Scientist: What is the starting design, and how does it sit on its target?

The target is a universal stress protein from Thiothrix: MKPYQRILVPVDFTKISNTIVARANELANFYQAHLTLLNVLEDASLGNVAFGGTDKLGMSPVMRKNQTNLATEKLRKLADSLSGIATIALETTYASGKPSEAIIQFVKDNGIDLVVVGNSGKKSVLGFMGSTAEATLKGVPCDVMAVRIMD

The starting design is a 74-residue minibinder: MVEIDEDGNIYIYLPDNDEEIDLYIIFPLELAKKYEEDGAVLIFPAEQIKGLTPEQIDKAMDEAKKIVKELLKQ

Predicted structure:
């Protein structure tokens, strides 16, 4: 049995995202695995100017839909650059708390057996990853593929 | 120590003190040369990565890269 069947890449659209996704896609093609690209949107205050209901605070349904559409389109653009036979799913979700908690829950809910993480734009190795990647690495109940981005 | 399974996956067992770190890479041999030239990629079993510091992870990646480089010279 091939070791990995359901691979997850959390994507934050930093300059290293293309490399991380490419490495995950190469592995997914080798194992003929299902690859999910996941973007986690934070429920930040965005100003609710579109509806005039700003006194409720938080994002309006239209603003959430627009953010989701934009993130999904960015994910599609990344996926369009990938080649191979792996099944690629694009997912966007909102975190009510830390993005890492949303990633960890997605792993549990979808039977993810490999999560791919990398540097958060720092020049050092995994030890200086962003707080989301480090928390994800320590919290997921599955194997982790670490991608080191060299200068 | 290095093992290659019937599917072409490389398992690299990094020496440390006995039984403290039984770290391995699951890594398709066909892709190993490509990754070695561009950077290091390592897959950590869930149970091991939770017990590792960032410095231990960096050391493991450096050692695994050396082992893969030697393997590919064969």
């Amino acid at each position: 049995m091939k070791p990995y069947q359901r691979i997850l890449v959390p994507v934050d659209f930093t300059k290293i995202s293309n490399t991380i996704v490419a490495r995950a896609n190469e592995l997914a093609n080798f194992y003929q695995a299902h690859l999910t690209l996941l973007n986690v949107l934070e429920d930040a205050s965005l100003g609710n100017v579109a509806f005039g209901g700003t006194d409720k605070l938080g994002m309006s349904p239209v603003m959430r839909k627009n953010q989701t559409n934009l993130a999904t389109e960015k994910l599609r653009k990344l996926a369009d650059s990938l080649s191979g036979i792996a099944t690629i799913a694009l997912e966007t979700t909102y975190a009510s708390g830390k993005p890492s908690e949303a990633i960890i829950q997605f792993v549990k809910d979808n039977g993810i057996d490999l999560v791919v993480v990398g540097n958060s734009g720092k020049k050092s190795v995994l030890g200086f990853m962003g707080s989301t990647a480090e928390a994800t690495l320590k919290g997921v109940p599955c194997d982790v593929m670490a991608v080191r981005i060299m200068d | 120590m290095v093992e290659i399974d019937e599917d072409g996956n490389i398992y690299i067992y990094l020496p440390d003190n006995d039984e403290e770190i039984d770290l391995y890479i699951i890594f398709p041999l066909e892709l190993a040369k490509k990754y070695e030239e561009d950077g290091a990629v390592l897959i950590f079993p869930a149970e091991q990565i939770k017990g590792l510091t960032p410095e231990q992870i960096d050391k493991a990646m450096d050692e695994a890269k050396k082992i893969v480089k030697e393997l590919l010279k064969q």

Colleague: The structures and binding outcomes here are all computed, not measured. The binder's fourth strand pairs with a target strand, with binder A40, L42 and F44 making backbone hydrogen bonds to target R148, A146 and V144. Binder I43 rests against target Y4, L114 and M145. On one side, binder P28 and the first helix meet the target helix bearing R23, E26, L27 and F30. On the other, binder I49 touches target L137 and V144, M61 touches A146, and D62 forms a salt bridge with R148.

Scientist: Estimate whether V41A improves, impairs or maintains binding.

Colleague: It likely improves it, and becomes the running best. The valine lay against target M145, while the alanine meets V147. A smaller side chain may let the paired strands settle together more comfortably.

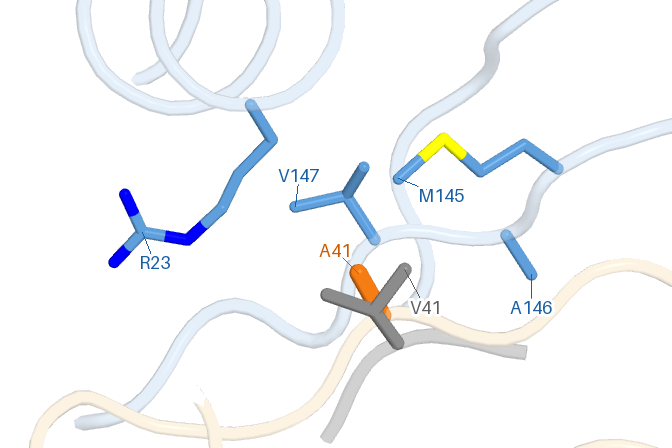
V41A near target R23, M145, A146 and V147, with the old side chain gray, the new one orange and target residues blue. Dashes in these pictures mark polar contacts in a single prediction; some don't hold up in repeat predictions, and the text doesn't count them.

Scientist: Can you tell me whether A40G+A41P damages the interface?

Colleague: No, it likely benefits binding, so both mutations carry forward. Binder position 40 loses its backbone hydrogen bond to target R148, but the proline reaches target R23 and M145 as well as V147. Binder M61 also gains target V147, while I49 loses L137. Broader packing may outweigh the losses, though neither mutation can be credited alone.

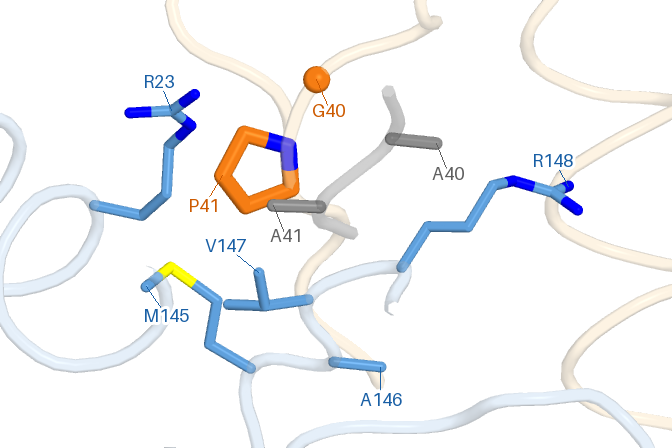
A40G+A41P beside target R23, M145, A146, V147 and R148.

Scientist: Does I4V+P41A+L42F favor binding or disfavor it?

Colleague: Neither, in the prediction, so the running best stands. The alanine gives up target R23, but binder G40 gains a backbone bond to target R148, perhaps an even trade. Binder position 42 keeps its backbone bond to target A146, and position 4 has no lasting contact either way.

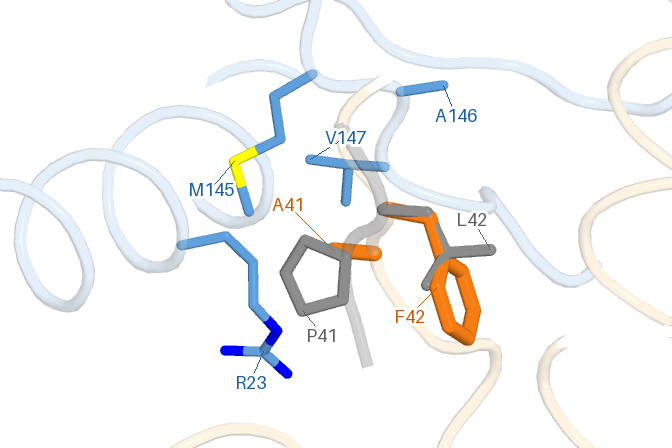
P41A and L42F with target R23, M145, A146 and V147.

Scientist: I'm deciding whether to order Y35N+L42F. Does it bind better or worse than the running best?

Colleague: Worse; predicted binding drops. The tyrosine, on the binder's first helix, leaned on target R23 and hydrogen-bonded to E26, and the shorter asparagine only grazes them. Binder P41 also loses target R23 and V147, while position 42 keeps its backbone bond.

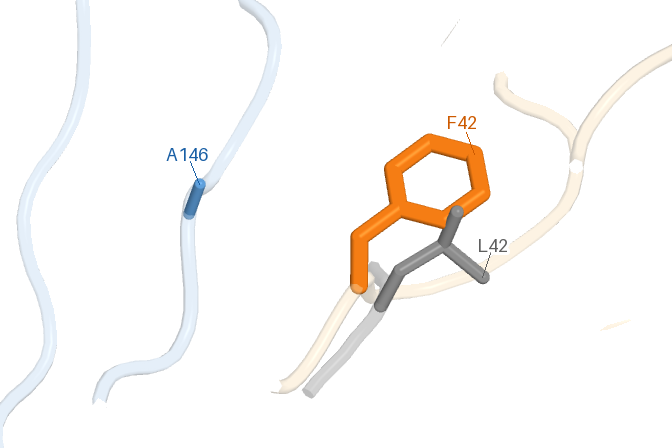
L42F opposite target A146.

Scientist: What is your estimate for Y35N alone?

Colleague: It likely impairs binding, so L42F isn't needed for a drop. Here the asparagine hydrogen-bonds to target R23 and E26, yet binder P41 again loses target R23 and V147. In this design, polar contacts apparently cannot replace the ring and the packing around it.

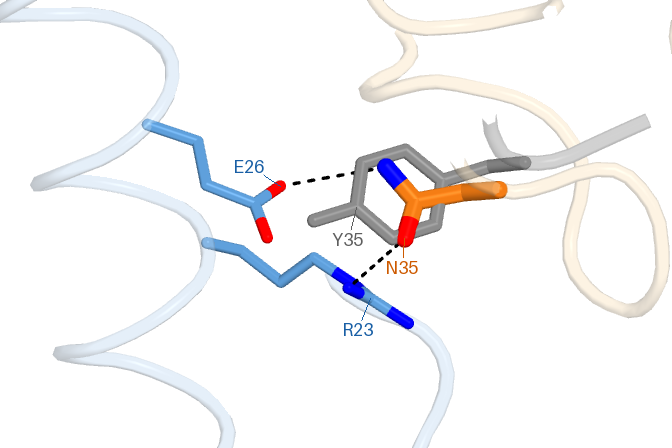
Y35N facing target R23 and E26.

Scientist: Would F27I+L42F damage the interface?

Colleague: No, binding likely holds, and the running best is unchanged. Binder position 27, on the third strand, makes no regular target contact with either side chain, and 42 keeps its bond to target A146. Binder I43 gains target L27, while P41 loses R23 and V147, and these shifts may cancel.

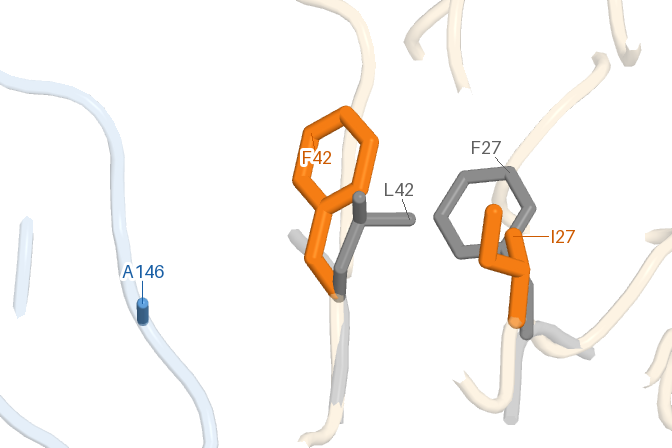
F27I+L42F, with target A146 drawn.

Scientist: Is A32L+P41V+M61A favorable or unfavorable for binding?

Colleague: Strongly unfavorable in the prediction, with no reliable placement on the target. Binder A32 had no steady target contact, P41 touched target R23, M145 and V147, and M61 covered A146, V147 and R148. Shrinking the methionine could leave a hollow, and the leucine could crowd the binder's own fold, but the causes can't be separated.

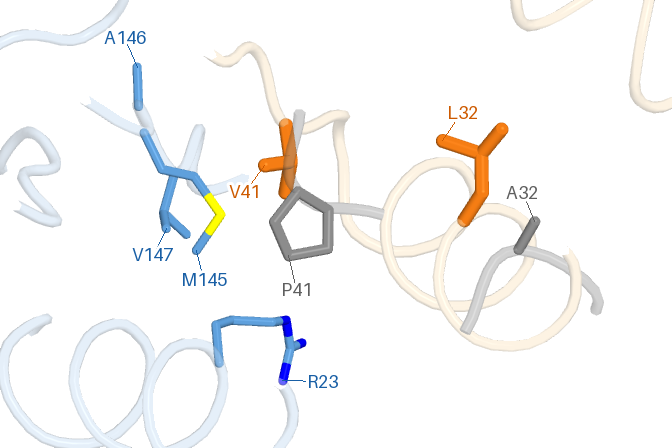
P41V and A32L with target R23, M145, A146 and V147.

Scientist: Say I order I49V+M61L. Is it better or worse than the running best?

Colleague: Much worse; predicted binding falls steeply. The valine, on the binder's second helix, keeps target V144 and adds L137. The leucine, on the third helix, keeps only target R148, losing A146 and V147, and the start of that helix shifts its contacts. Methionine's flexible reach may matter, though both mutations remain suspects.

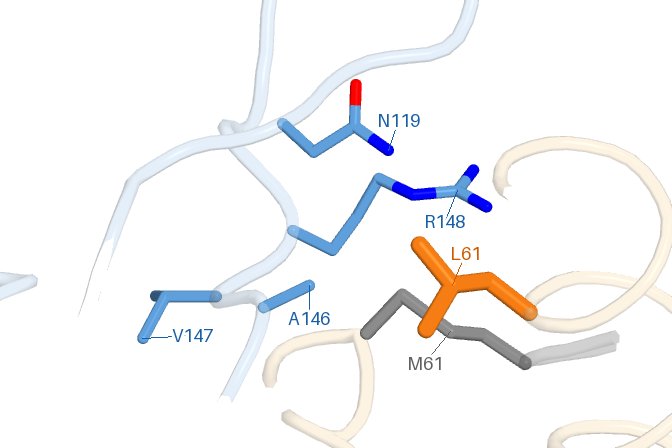
M61L near target N119, A146, V147 and R148.

Scientist: Estimate what N9G+L42M does to binding.

Colleague: It likely impairs it. Binder N9, on the second strand, touched target P3 and Y31 and hydrogen-bonded to the latter, whereas glycine merely brushes target M1. The methionine retains the backbone bond to target A146. Losing the asparagine's anchor is a plausible cause, but it isn't isolated.

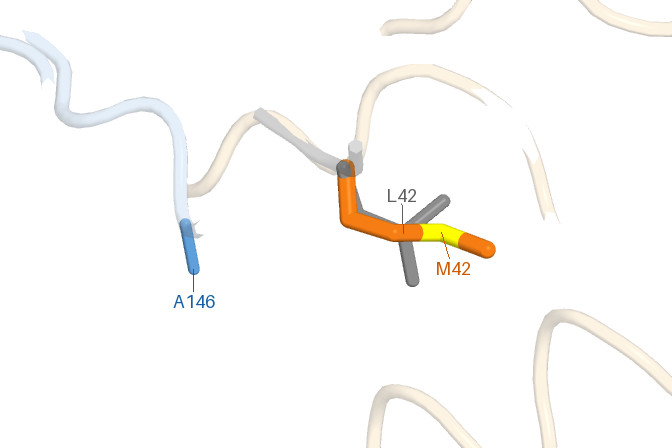
L42M opposite target A146.

Scientist: Could you tell me whether Y35N+E55T+I57S harms the interface?

Colleague: Yes, binding likely suffers badly, and no dependable arrangement emerges. Binder Y35 met target R23 and E26, E55 made a backbone bond to target G121, and I57 rested on target N119. Disturbing both flanks at once, including swapping a greasy isoleucine for polar serine, may be too much.

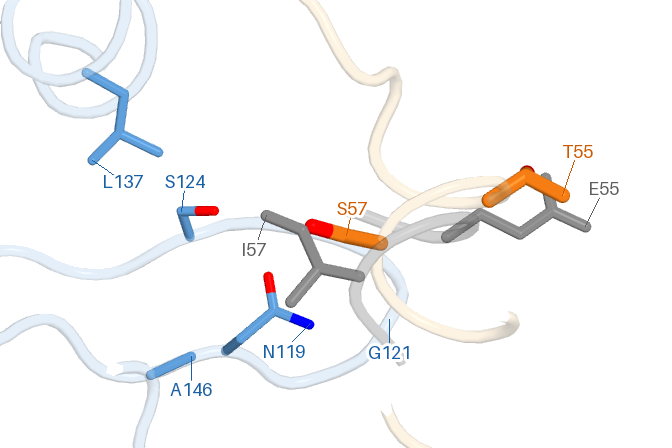
I57S and E55T laid onto the earlier design's pose, with target N119, G121, S124, L137 and A146.

Scientist: Does L42M+K50V help binding or hinder it?

Colleague: It is predicted to hinder it greatly. The lysine's long chain lay along target K138, which valine hardly reaches. Position 42 keeps its backbone bond, but binder P41 loses target R23 and V147. Both designs with L42M fare poorly, so I can't blame K50V alone.

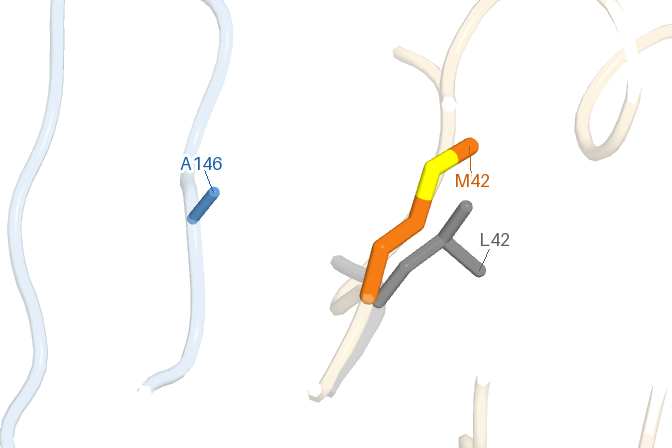
L42M with target A146.

Scientist: If I order I43L, should I expect better or worse binding than the running best?

Colleague: Far worse; the prediction no longer finds a trustworthy fit. The isoleucine sat in the pairing strand against target Y4, L114 and M145. Leucine is the same size and similarly hydrophobic, so shape is the likely issue. Isoleucine branches next to the backbone, which suits a strand and may fit this patch more exactly.

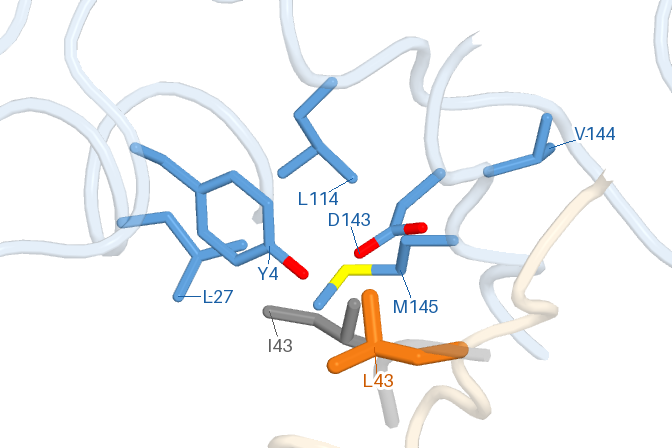
I43L among target Y4, L27, L114, D143, V144 and M145.

Scientist: Estimate whether F27I+P41A+L42F improves, impairs or maintains binding.

Colleague: It likely improves it, and becomes the running best. The alanine keeps target M145 and V147 but drops R23, the new isoleucine skims M145, and position 42 stays bonded to A146. Binder G40 gains a backbone bond to target R148, plausibly because removing the proline relaxes the strand. Binder I43 gains target L27 and I49 gains L137, though P54 loses several contacts. F27I+L42F was neutral, so P41A helps here, yet it brought no net gain with I4V+L42F.

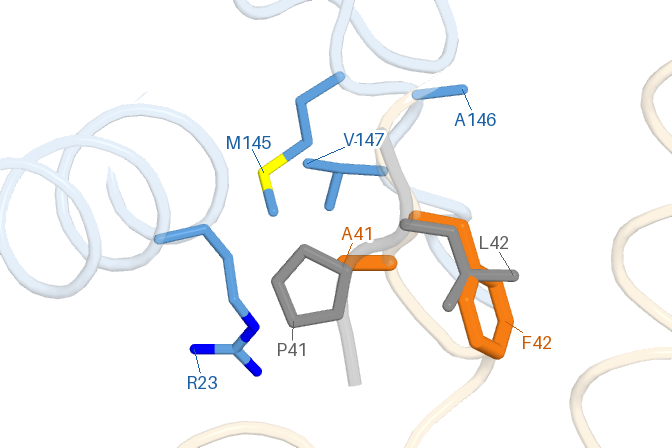
P41A and L42F beside target R23, M145, A146 and V147.

Scientist: Would I25L+E36V damage the interface?

Colleague: No, it likely benefits binding, and both mutations are kept. Neither position, on the binder's third strand and first helix, holds a target contact before or after, so the effect seems indirect. Binder Y35 gains target L27 and a hydrogen bond to the R23 backbone, and K34 now rests on R23. Binder D38 loses its salt bridge to that arginine, and I43 loses target L27. The first helix may simply seat better.

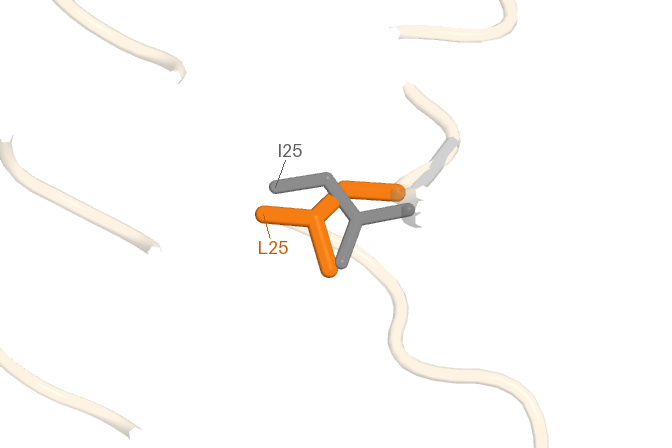
I25L, with no target residue close enough to draw.

Scientist: Does V2L+Y35N favor binding or disfavor it?

Colleague: Neither, the prediction suggests, so it isn't adopted. Binder position 2 stays off the target. The tyrosine now spans target R23, E26, L27 and M145, whereas asparagine only grazes R23 and M145. The contacts don't explain why that costs so little.

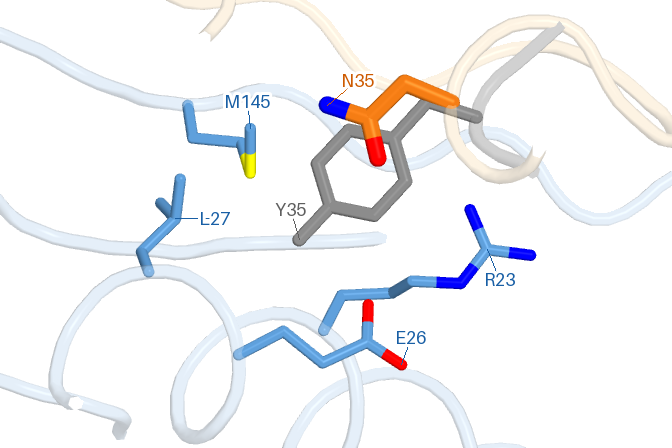
Y35N near target R23, E26, L27 and M145.

Scientist: I'm considering Y35V+G39Y. Is it better or worse than the running best?

Colleague: Worse; expected binding drops. The valine gives up all of Y35's contacts. The new tyrosine hydrogen-bonds to target R23 and lies against it, but glycine's backbone bonds to target R148 disappear, and binder D38 loses target M150. A bulky residue may disrupt the start of the strand pairing, though Y35V could contribute.

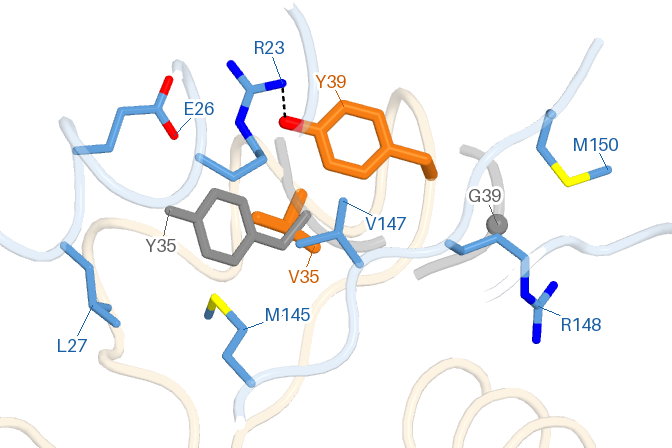
Y35V+G39Y with target R23, E26, L27, M145, V147, R148 and M150.

Scientist: What would you estimate for Y35N alone on this running best?

Colleague: It likely maintains binding. The ring's broad contact again shrinks to a light touch on target R23 and M145, and binder K50 loses its hydrogen bond to the target V140 backbone. This mutation was predicted to hurt earlier, so the rest of the interface may now compensate.

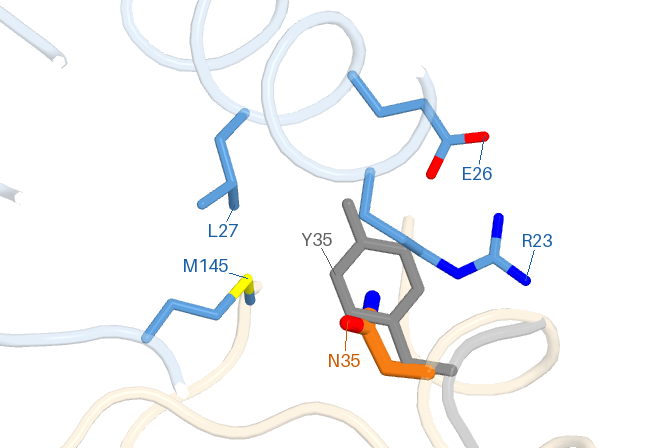
Y35N facing target R23, E26, L27 and M145.

Scientist: Does N17E+Y35N+Q48V damage the interface?

Colleague: No, binding likely holds, leaving the running best in place. Binder positions 17, in a loop, and 48, on the second helix, have no steady target contact before or after. The asparagine keeps none of the tyrosine's contacts, while binder I43 gains target L27. Again the ring seems dispensable here.

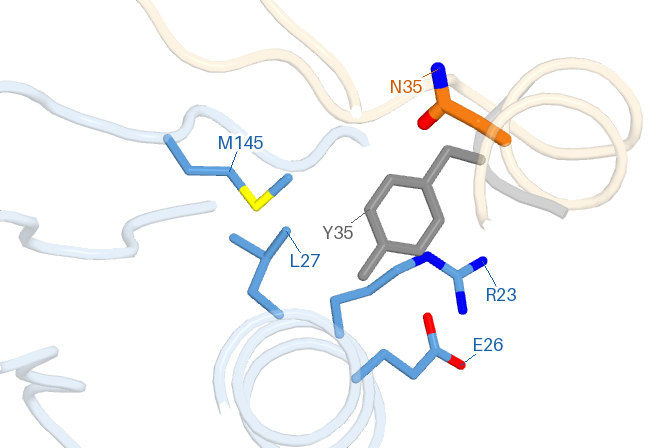
Y35N with target R23, E26, L27 and M145.

Scientist: Which design is best overall?

Colleague: The one carrying I25L+F27I+E36V+A40G+V41A+L42F. It is predicted to bind far better than the start, with a confidently modeled interface.

Its sequence is: MVEIDEDGNIYIYLPDNDEEIDLYLIIPLELAKKYVEDGGAFIFPAEQIKGLTPEQIDKAMDEAKKIVKELLKQ

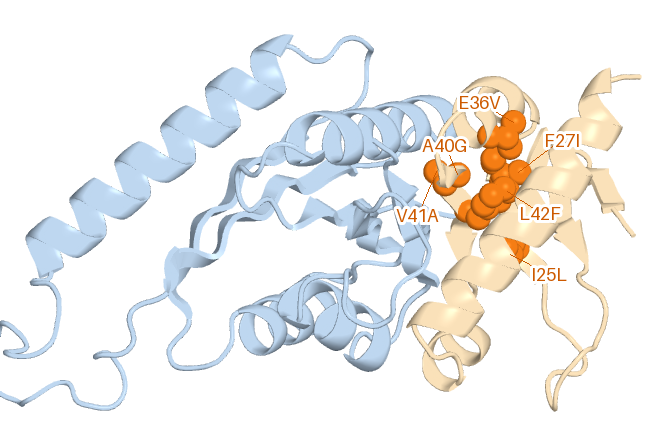
The final complex, with the target pale blue, the binder pale orange and side chains that differ from the start as orange spheres.

Scientist: So what does this target want from a binder?

Colleague: The predictions favor a strand pairing with target V144, A146 and R148, through the backbones of binder G39, G40, F42 and F44. They favor compact alanine at binder position 41, over target M145 and V147, and isoleucine at 43, against Y4, L114 and M145.

On one flank, the best design puts binder P28 and L31 against the hydrophobic patch around target L27, N9 on target Y31, and K34 on E26. Binder Y35 packs broadly there, but asparagine is tolerated once the other mutations are in place. On the other flank, hydrophobic binder I49 and I57 cover target L137, M61 lies over A146, K50 reaches the V140 backbone, and acidic D58 and D62 pair with R148.

The clearest thing to avoid is leucine at binder position 43. The predictions also disfavor designs that replace M61, shorten K50, strip N9, put bulk at 39, place methionine at 42 or alter E55 and I57, although each of those changes came with other mutations.